The target is the antibiotic biosynthesis monooxygenase of Rugosimonospora africana.

Target sequence: MASRTVAAMTSEASGGPIIGITHFTIDPADSAEVKARHAAMVSALRATSPGPREACLGRIDEKTWAVIWRWDSIDHMRMTQETARNNPHVEAAFALTSGITGEALNVMDELPRVSEHE

Starting minibinder: MISAEEAHARLTEEQKKQFKGFQILFAFGPPSEEQKKELEEWLAQLEPEAAAALKQFFRDNFHVKFGDD

This is the structural model for those sequences.
């Protein structure tokens, strides 16, 4: 009874995948360096924690960029968040950005990828 | 209430670095309860007008839910 209650604790098994969206502004002249620093940051996060399953860097226009993250769970997101706190690659990546905003989505449905060989 | 831009302009350089630190931390996801306490303690060190404006900034731009919401 008590052991099943402990094993059923929802905080460890709660929530499926999380999608994060981080928006920010850059100087267009920094575009190539922002891409390079983003890649270095993701590599560093994955080396020291589970890190994001996916990280997609995109832009709406030359100044307005976003990263779409996917974590396997809220626990993975939290571990990444704490690892990032003093990570010099994270600091370097965000040093070129301003207007940082963020949101997180619980995945409610995920449809299969299309693109199988015919 | 003063704007977030005006509040930010009143910060010392050290406080601006700390403010950016919270933005980076929450860029990956919403704060934990411990991180909210850290933010609230930091806000309490500021001039009240600036604290209120920056608290609203975190509500609007990072969806932070404070206990007085």

All structures and binding effects described here are computed predictions, not measurements.

## Mutant 1: positions 20, 35 and 62

Swapping the binder's lysine 20 to leucine, glutamine 35 to tyrosine and phenylalanine 62 to leucine makes the modelled interface deteriorate sharply. Leu20 rests against target Glu91, giving up lysine's hydrogen bonds to the backbone of target Phe94 and Thr97. Tyr35 preserves a hydrogen bond to target Glu82, while Leu62 touches target Ile100 and Thr101 but loses Gly102. Any of these swaps could contribute.

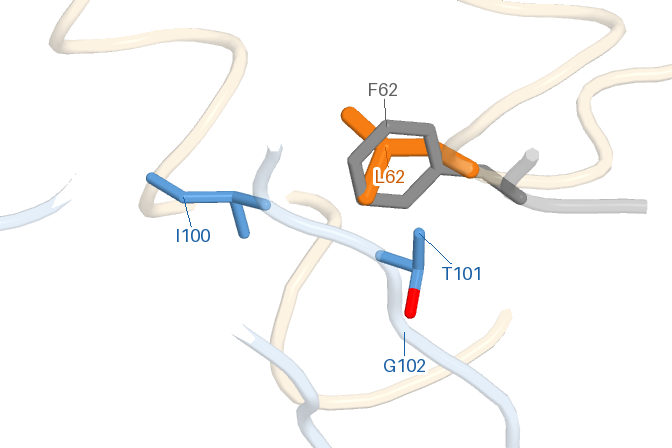
Phenylalanine 62 to leucine beside target Ile100, Thr101 and Gly102, with the old side chain gray, the new one orange and target residues blue. Dashes in these pictures mark polar contacts in a single prediction; only those that persist from model to model count as bonds in the text.

## Mutant 2: position 62

Changing phenylalanine 62 to glutamine is predicted to weaken binding. From the binder's fourth helix, the ring lies across target Ile100, Thr101 and Gly102, where a loop becomes a strand. Glutamine offers a hydrogen bond to the Ile100 backbone instead, apparently too little compensation.

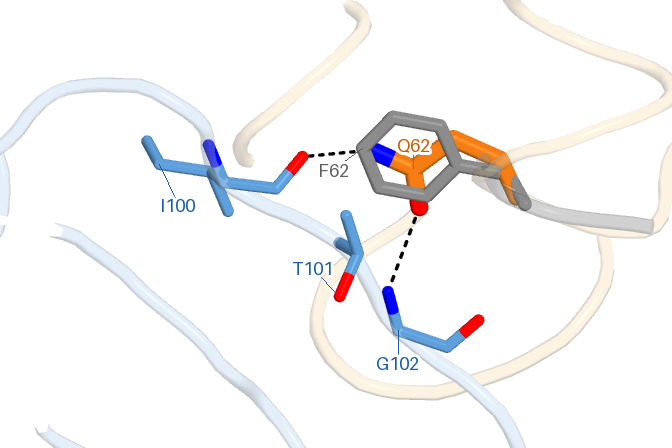
Phenylalanine 62 to glutamine, with target Ile100, Thr101 and Gly102.

## Mutant 3: positions 32 and 62

Serine 32 to leucine, paired with phenylalanine 62 to leucine, is strongly disfavored by the calculation. Loop residue 32 leans on target Arg78 either way. The clearer change is Leu62, which holds on to target Thr101 alone.

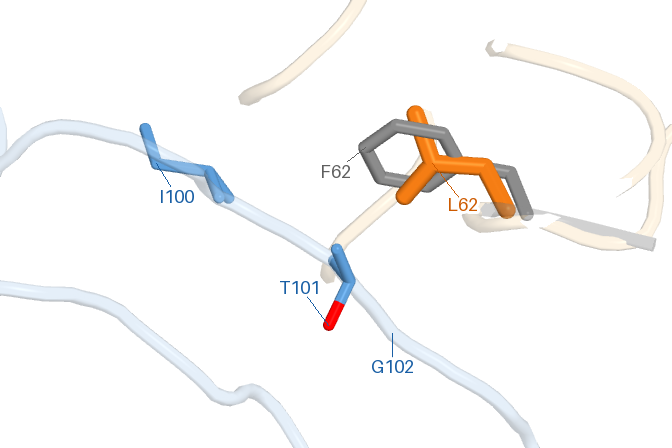
Phenylalanine 62 to leucine, near target Ile100, Thr101 and Gly102.

## Mutant 4: position 46

With leucine 46 changed to valine, the mutant outperforms the starting design in silico and becomes the current lead. Neither side chain at this loop position steadily touches the target, so its contacts do not explain the gain.

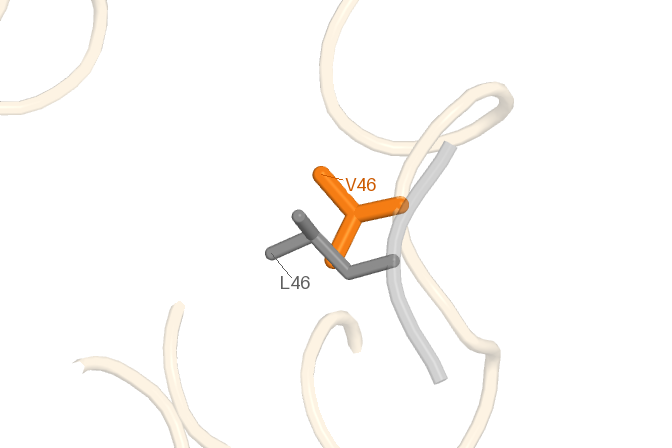
Leucine 46 to valine, with no target residue close enough to draw.

## Mutant 5: position 26

Phenylalanine 26 to leucine underperforms the current lead in silico. This residue in the binder's second helix only grazes target Gln81 and Gly102, and leucine grazes just the latter. A backbone hydrogen bond from binder Pro31 to target Arg78 also disappears, suggesting that the ring helps position the following loop.

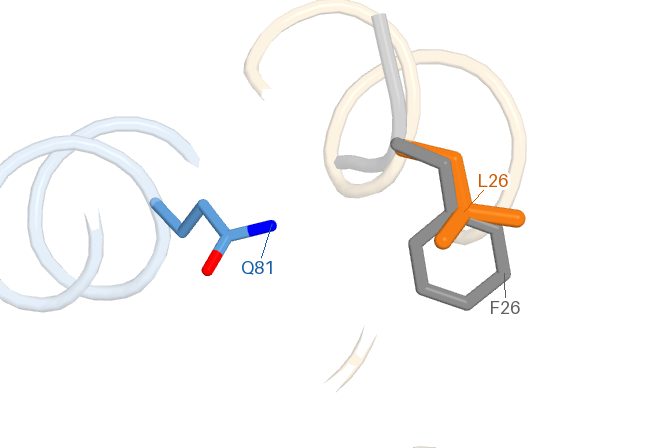
Phenylalanine 26 to leucine, beside target Gln81.

## Mutant 6: position 62

On its own, phenylalanine 62 to leucine is predicted to bind far worse. Contact with target Thr101 survives, but Ile100 and Gly102 slip out of reach. Hydrophobicity seems insufficient without a broad, flat ring, and this swap could account for much of the decline in mutants 1 and 3.

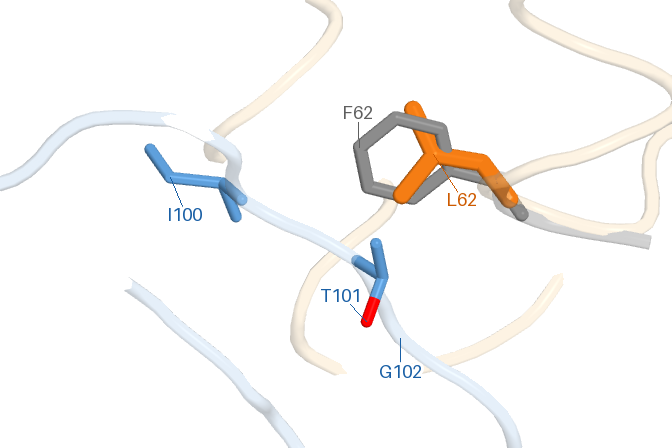
The lone phenylalanine 62 to leucine swap, facing target Ile100, Thr101 and Gly102.

## Mutant 7: position 26

The calculation disfavors phenylalanine 26 to tyrosine. Tyr26 merely brushes target Gln81, and binder Pro30 loses its backbone hydrogen bond to that residue. Both leucine and tyrosine cost the neighboring loop a bond, so phenylalanine's exact shape may matter.

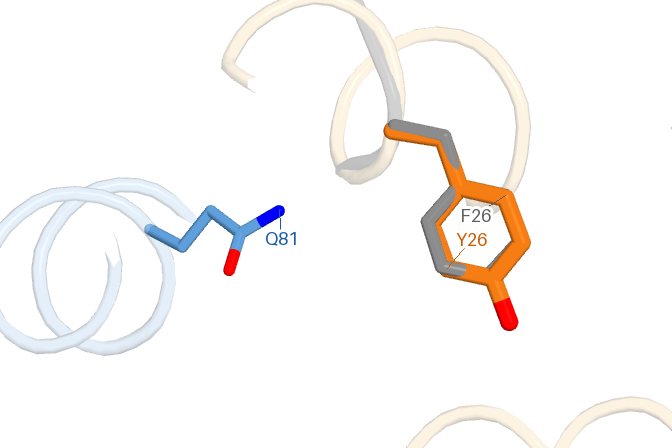
Phenylalanine 26 to tyrosine, next to target Gln81.

## Mutant 8: positions 23 and 38

When glutamine 23 goes to methionine and glutamate 38 to aspartate, the modelled interface deteriorates. Met23 loses a faint contact with target Ile100. In the binder's third helix, Asp38 keeps the negative charge but loses the salt bridge to target Arg85, probably because it is shorter.

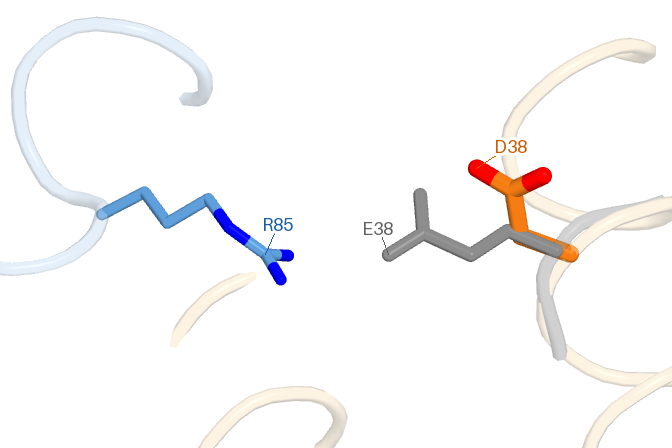
Glutamate 38 to aspartate, opposite target Arg85.

## Mutant 9: positions 24, 28 and 38

Combining isoleucine 24 to valine, phenylalanine 28 to leucine and glutamate 38 to arginine gives much worse predicted binding. Val24 still meets target Phe94. Phe28, however, had filled a largely hydrophobic pocket of target Leu45, Trp69, Trp71, Thr80, Ala84, Val90 and Phe94, whereas leucine touches only Trp69 and nearby Gln81. Arg38 also puts a positive charge beside target Arg85. Both lost packing and repulsion are plausible causes.

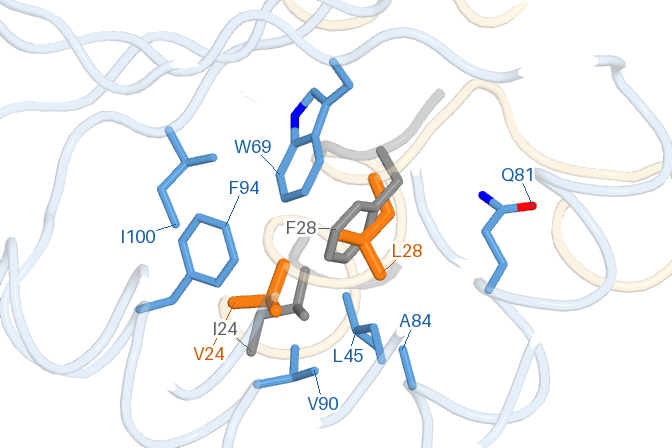
Phenylalanine 28 to leucine and isoleucine 24 to valine, among target residues including Leu45, Trp69, Val90 and Phe94.

## Mutant 10: positions 20, 24 and 31

A mutant with lysine 20 to glutamate, isoleucine 24 to phenylalanine and proline 31 to leucine underperforms badly in silico. Phe24 extends its contact beyond target Phe94 to Val90 and Glu91. But Glu20 abandons target Thr97 and Ile100 and sits near the like-charged Glu91, while Leu31 loses the backbone hydrogen bond to target Arg78. These costs may outweigh the extra packing.

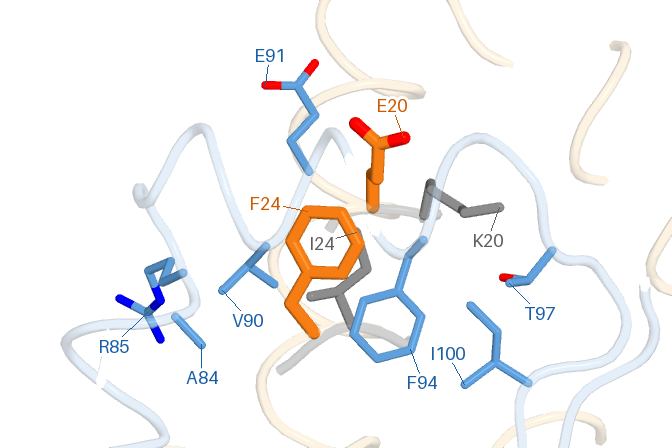
Isoleucine 24 to phenylalanine and lysine 20 to glutamate, near target Val90, Glu91, Phe94 and Thr97.

## Mutant 11: position 62

Turning phenylalanine 62 into lysine is heavily disfavored by the calculation. The flexible, charged side chain finds no lasting target contact. Binder Asn61 loses its backbone pairing with target Gly102, and binder His63 trades a hydrogen bond to target Glu103 for one to Gly102. The ring seems to keep its neighbors aligned along the strand.

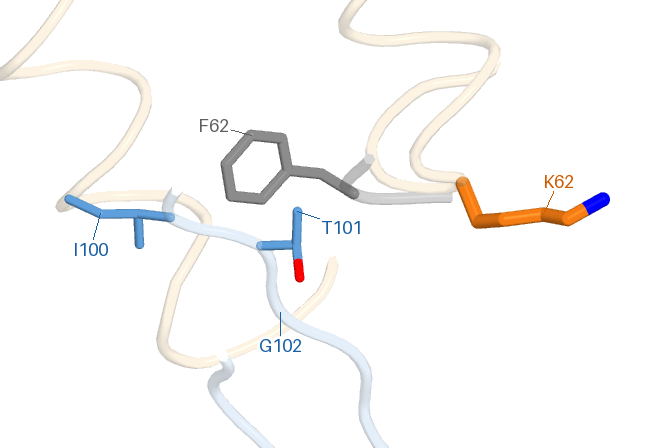
Phenylalanine 62 to lysine, alongside target Ile100, Thr101 and Gly102.

## Mutant 12: positions 27, 29 and 32

Alanine 27 to valine, glycine 29 to tyrosine and serine 32 to tryptophan together worsen predicted binding. Val27 touches target Thr22 and Phe94, Tyr29 lies against target Ile74, Met77 and Gln81, and Trp32 stays on target Arg78. Yet backbone hydrogen bonds vanish from binder positions 27, 29, 30 and 31. The added bulk may keep the main chain from settling against the target.

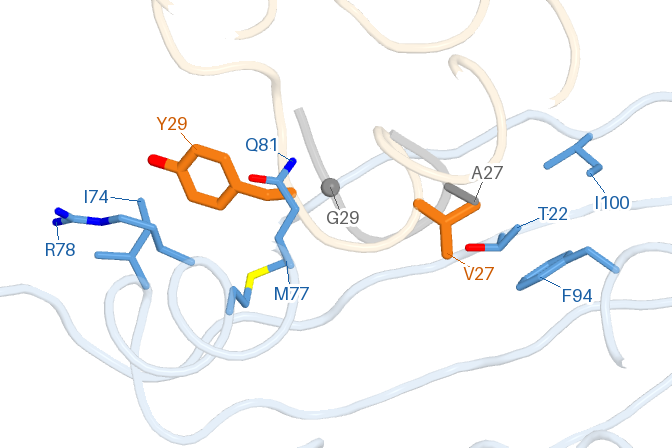
Alanine 27 to valine and glycine 29 to tyrosine, with target Thr22, Ile74, Met77, Gln81 and Phe94.

## Mutant 13: positions 27 and 29

The modelled interface deteriorates greatly with alanine 27 to leucine and glycine 29 to histidine. Backbone hydrogen bonds to target Thr22 and Gln81 go again, and His29 only skims target Met77 and Ala104. Binder Phe28 also loses target Leu45 and Val90, suggesting that small neighbors help it sit in its pocket.

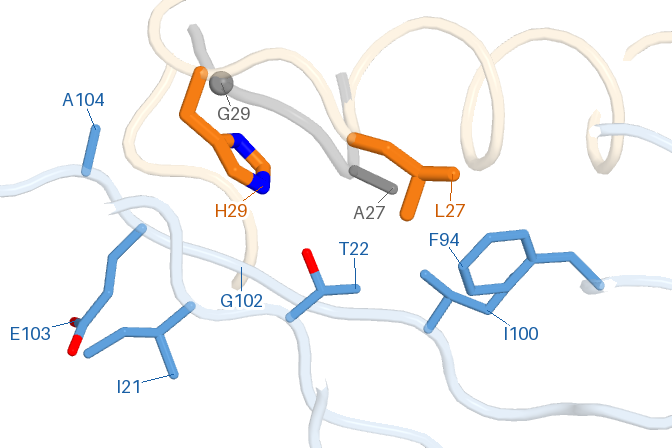
Alanine 27 to leucine and glycine 29 to histidine, near target Thr22, Phe94 and Ala104.

## Mutant 14: positions 26 and 35

Swapping both phenylalanine 26 and glutamine 35 to glutamate is predicted to make binding far worse. Glu26 has no stable target contact. Glu35 gains a salt bridge to target Arg85, but its hydrogen bond to target Glu82 gives way to likely repulsion. Binder Leu25 and Pro31 also lose backbone bonds to target Gln81 and Arg78, respectively.

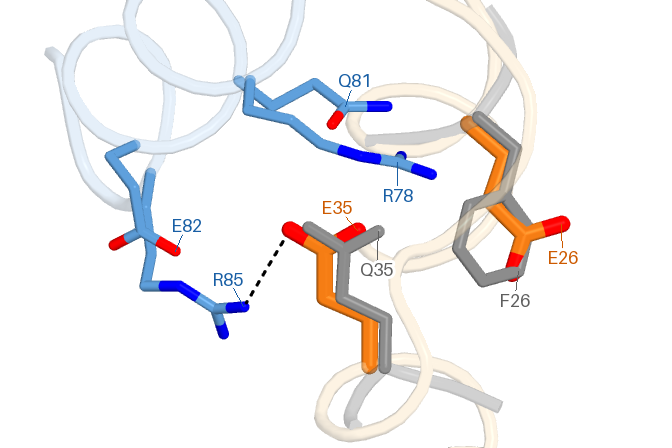
Glutamine 35 and phenylalanine 26 to glutamate, with target Arg78, Gln81, Glu82 and Arg85.

## Mutant 15: positions 23 and 38

Glutamine 23 to aspartate plus glutamate 38 to lysine underperforms in silico by a wide margin. Asp23 presses a charged side chain against the target's hydrophobic Ile100, and Lys38 cannot pair with target Arg85. Every replacement at 38 has lost that salt bridge, though none was tested alone.

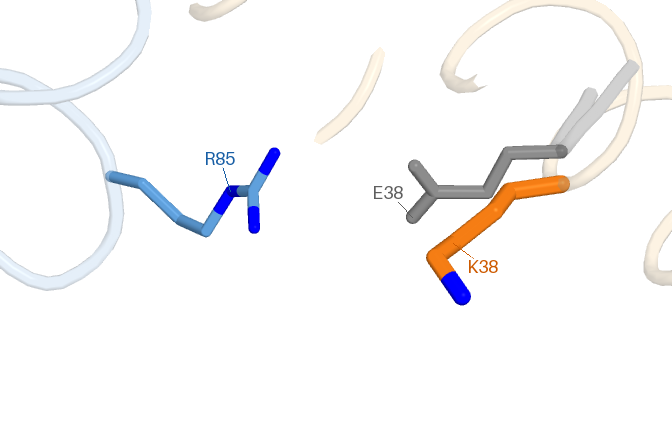
Glutamate 38 to lysine, across from target Arg85.

## Mutant 16: positions 20 and 65

With lysine 20 to phenylalanine and lysine 65 to valine, the modelled interface improves, and this mutant becomes the current lead. Position 20 exchanges its contacts with target Thr97 and Ile100 for packing against the aromatic Phe94. Loop position 65 has no steady target contact before or after. Ring against ring is a plausible benefit, but neither swap is isolated.

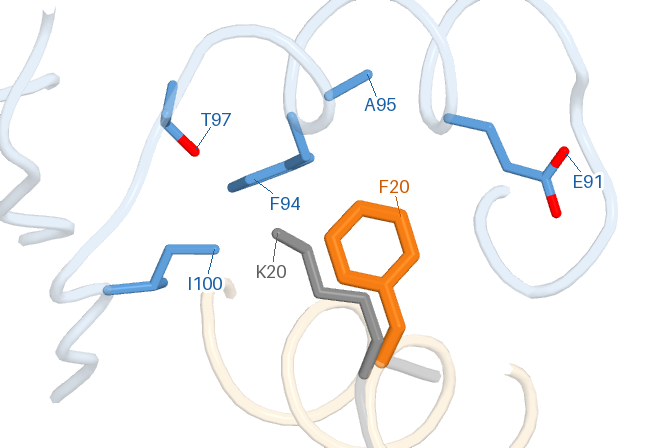
Lysine 20 to phenylalanine, near target Glu91, Phe94, Thr97 and Ile100.

## Mutant 17: positions 13, 19 and 35

The calculation favors glutamate 13 to proline, phenylalanine 19 to lysine and glutamine 35 to methionine, and all three pass into the current lead. Positions 13 and 19 make no lasting target contact in either form. Met35 gives up the hydrogen bond to target Glu82 and lays its flexible, nonpolar side chain against Gln81. That packing may help, as may indirect effects of the other swaps.

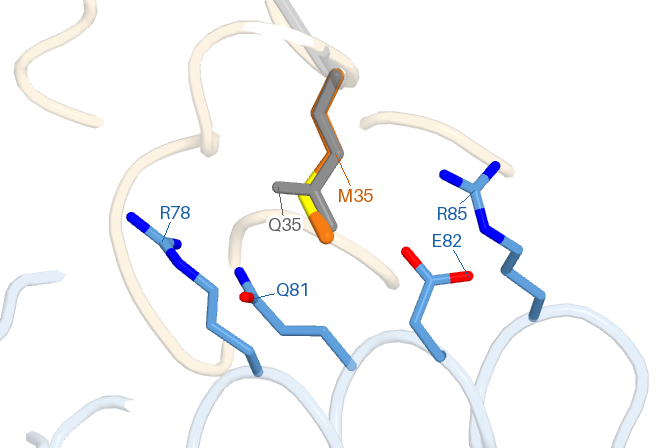
Glutamine 35 to methionine, beside target Arg78, Gln81, Glu82 and Arg85.

## Mutant 18: positions 32, 45 and 65

Serine 32 to aspartate, glutamine 45 to glycine and valine 65 back to lysine leave predicted binding about the same, so the current lead stays. Despite their opposite charges, Asp32 only brushes target Arg78, where serine had packed, and binder Pro30 loses its backbone bond to target Gln81. Binder positions 45 and 65 remain without steady target contacts.

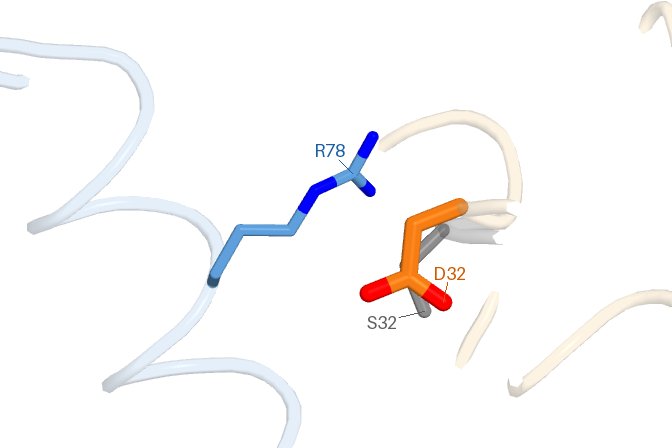
Serine 32 to aspartate, next to target Arg78.

## What the target wants

The best design overall is mutant 17, predicted to bind far better than the start, with a confidently modelled interface. It carries the new binder residues Pro13, Lys19, Phe20, Met35, Val46 and Val65.

Final sequence: MISAEEAHARLTPEQKKQKFGFQILFAFGPPSEEMKKELEEWLAQVEPEAAAALKQFFRDNFHVVFGDD

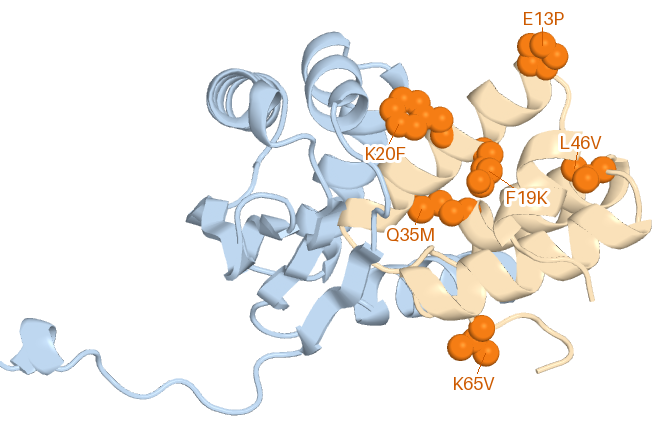
The final complex, with the target pale blue, the binder pale orange and side chains that differ from the start as orange spheres.

The predictions favor two aromatic anchors on the binder: Phe28 in the pocket lined by target Trp69, Trp71 and Phe94, and Phe62 across target Ile100 to Gly102. Evidence is firmest at 62, where leucine, glutamine and lysine each fall short alone. Binder Phe26 is also preferred, despite scarcely touching the target.

Around these, the favored design keeps binder Ala27 and Gly29 small and retains Pro30 and Pro31, preserving backbone hydrogen bonds to target Thr22, Arg78 and Gln81. Binder Asn61 and His63 hold the target's strand at Gly102 and Glu103. Hydrophobic side chains at binder positions 20 and 24 cover target Phe94, those at 25 and 35 meet Gln81, and Glu38 reaches target Arg85.

Judging from the combined swaps, the predictions advise against shrinking Phe28, crowding its neighbors, shortening or reversing the charge of Glu38, and placing acidic side chains beside target Glu82 or Glu91.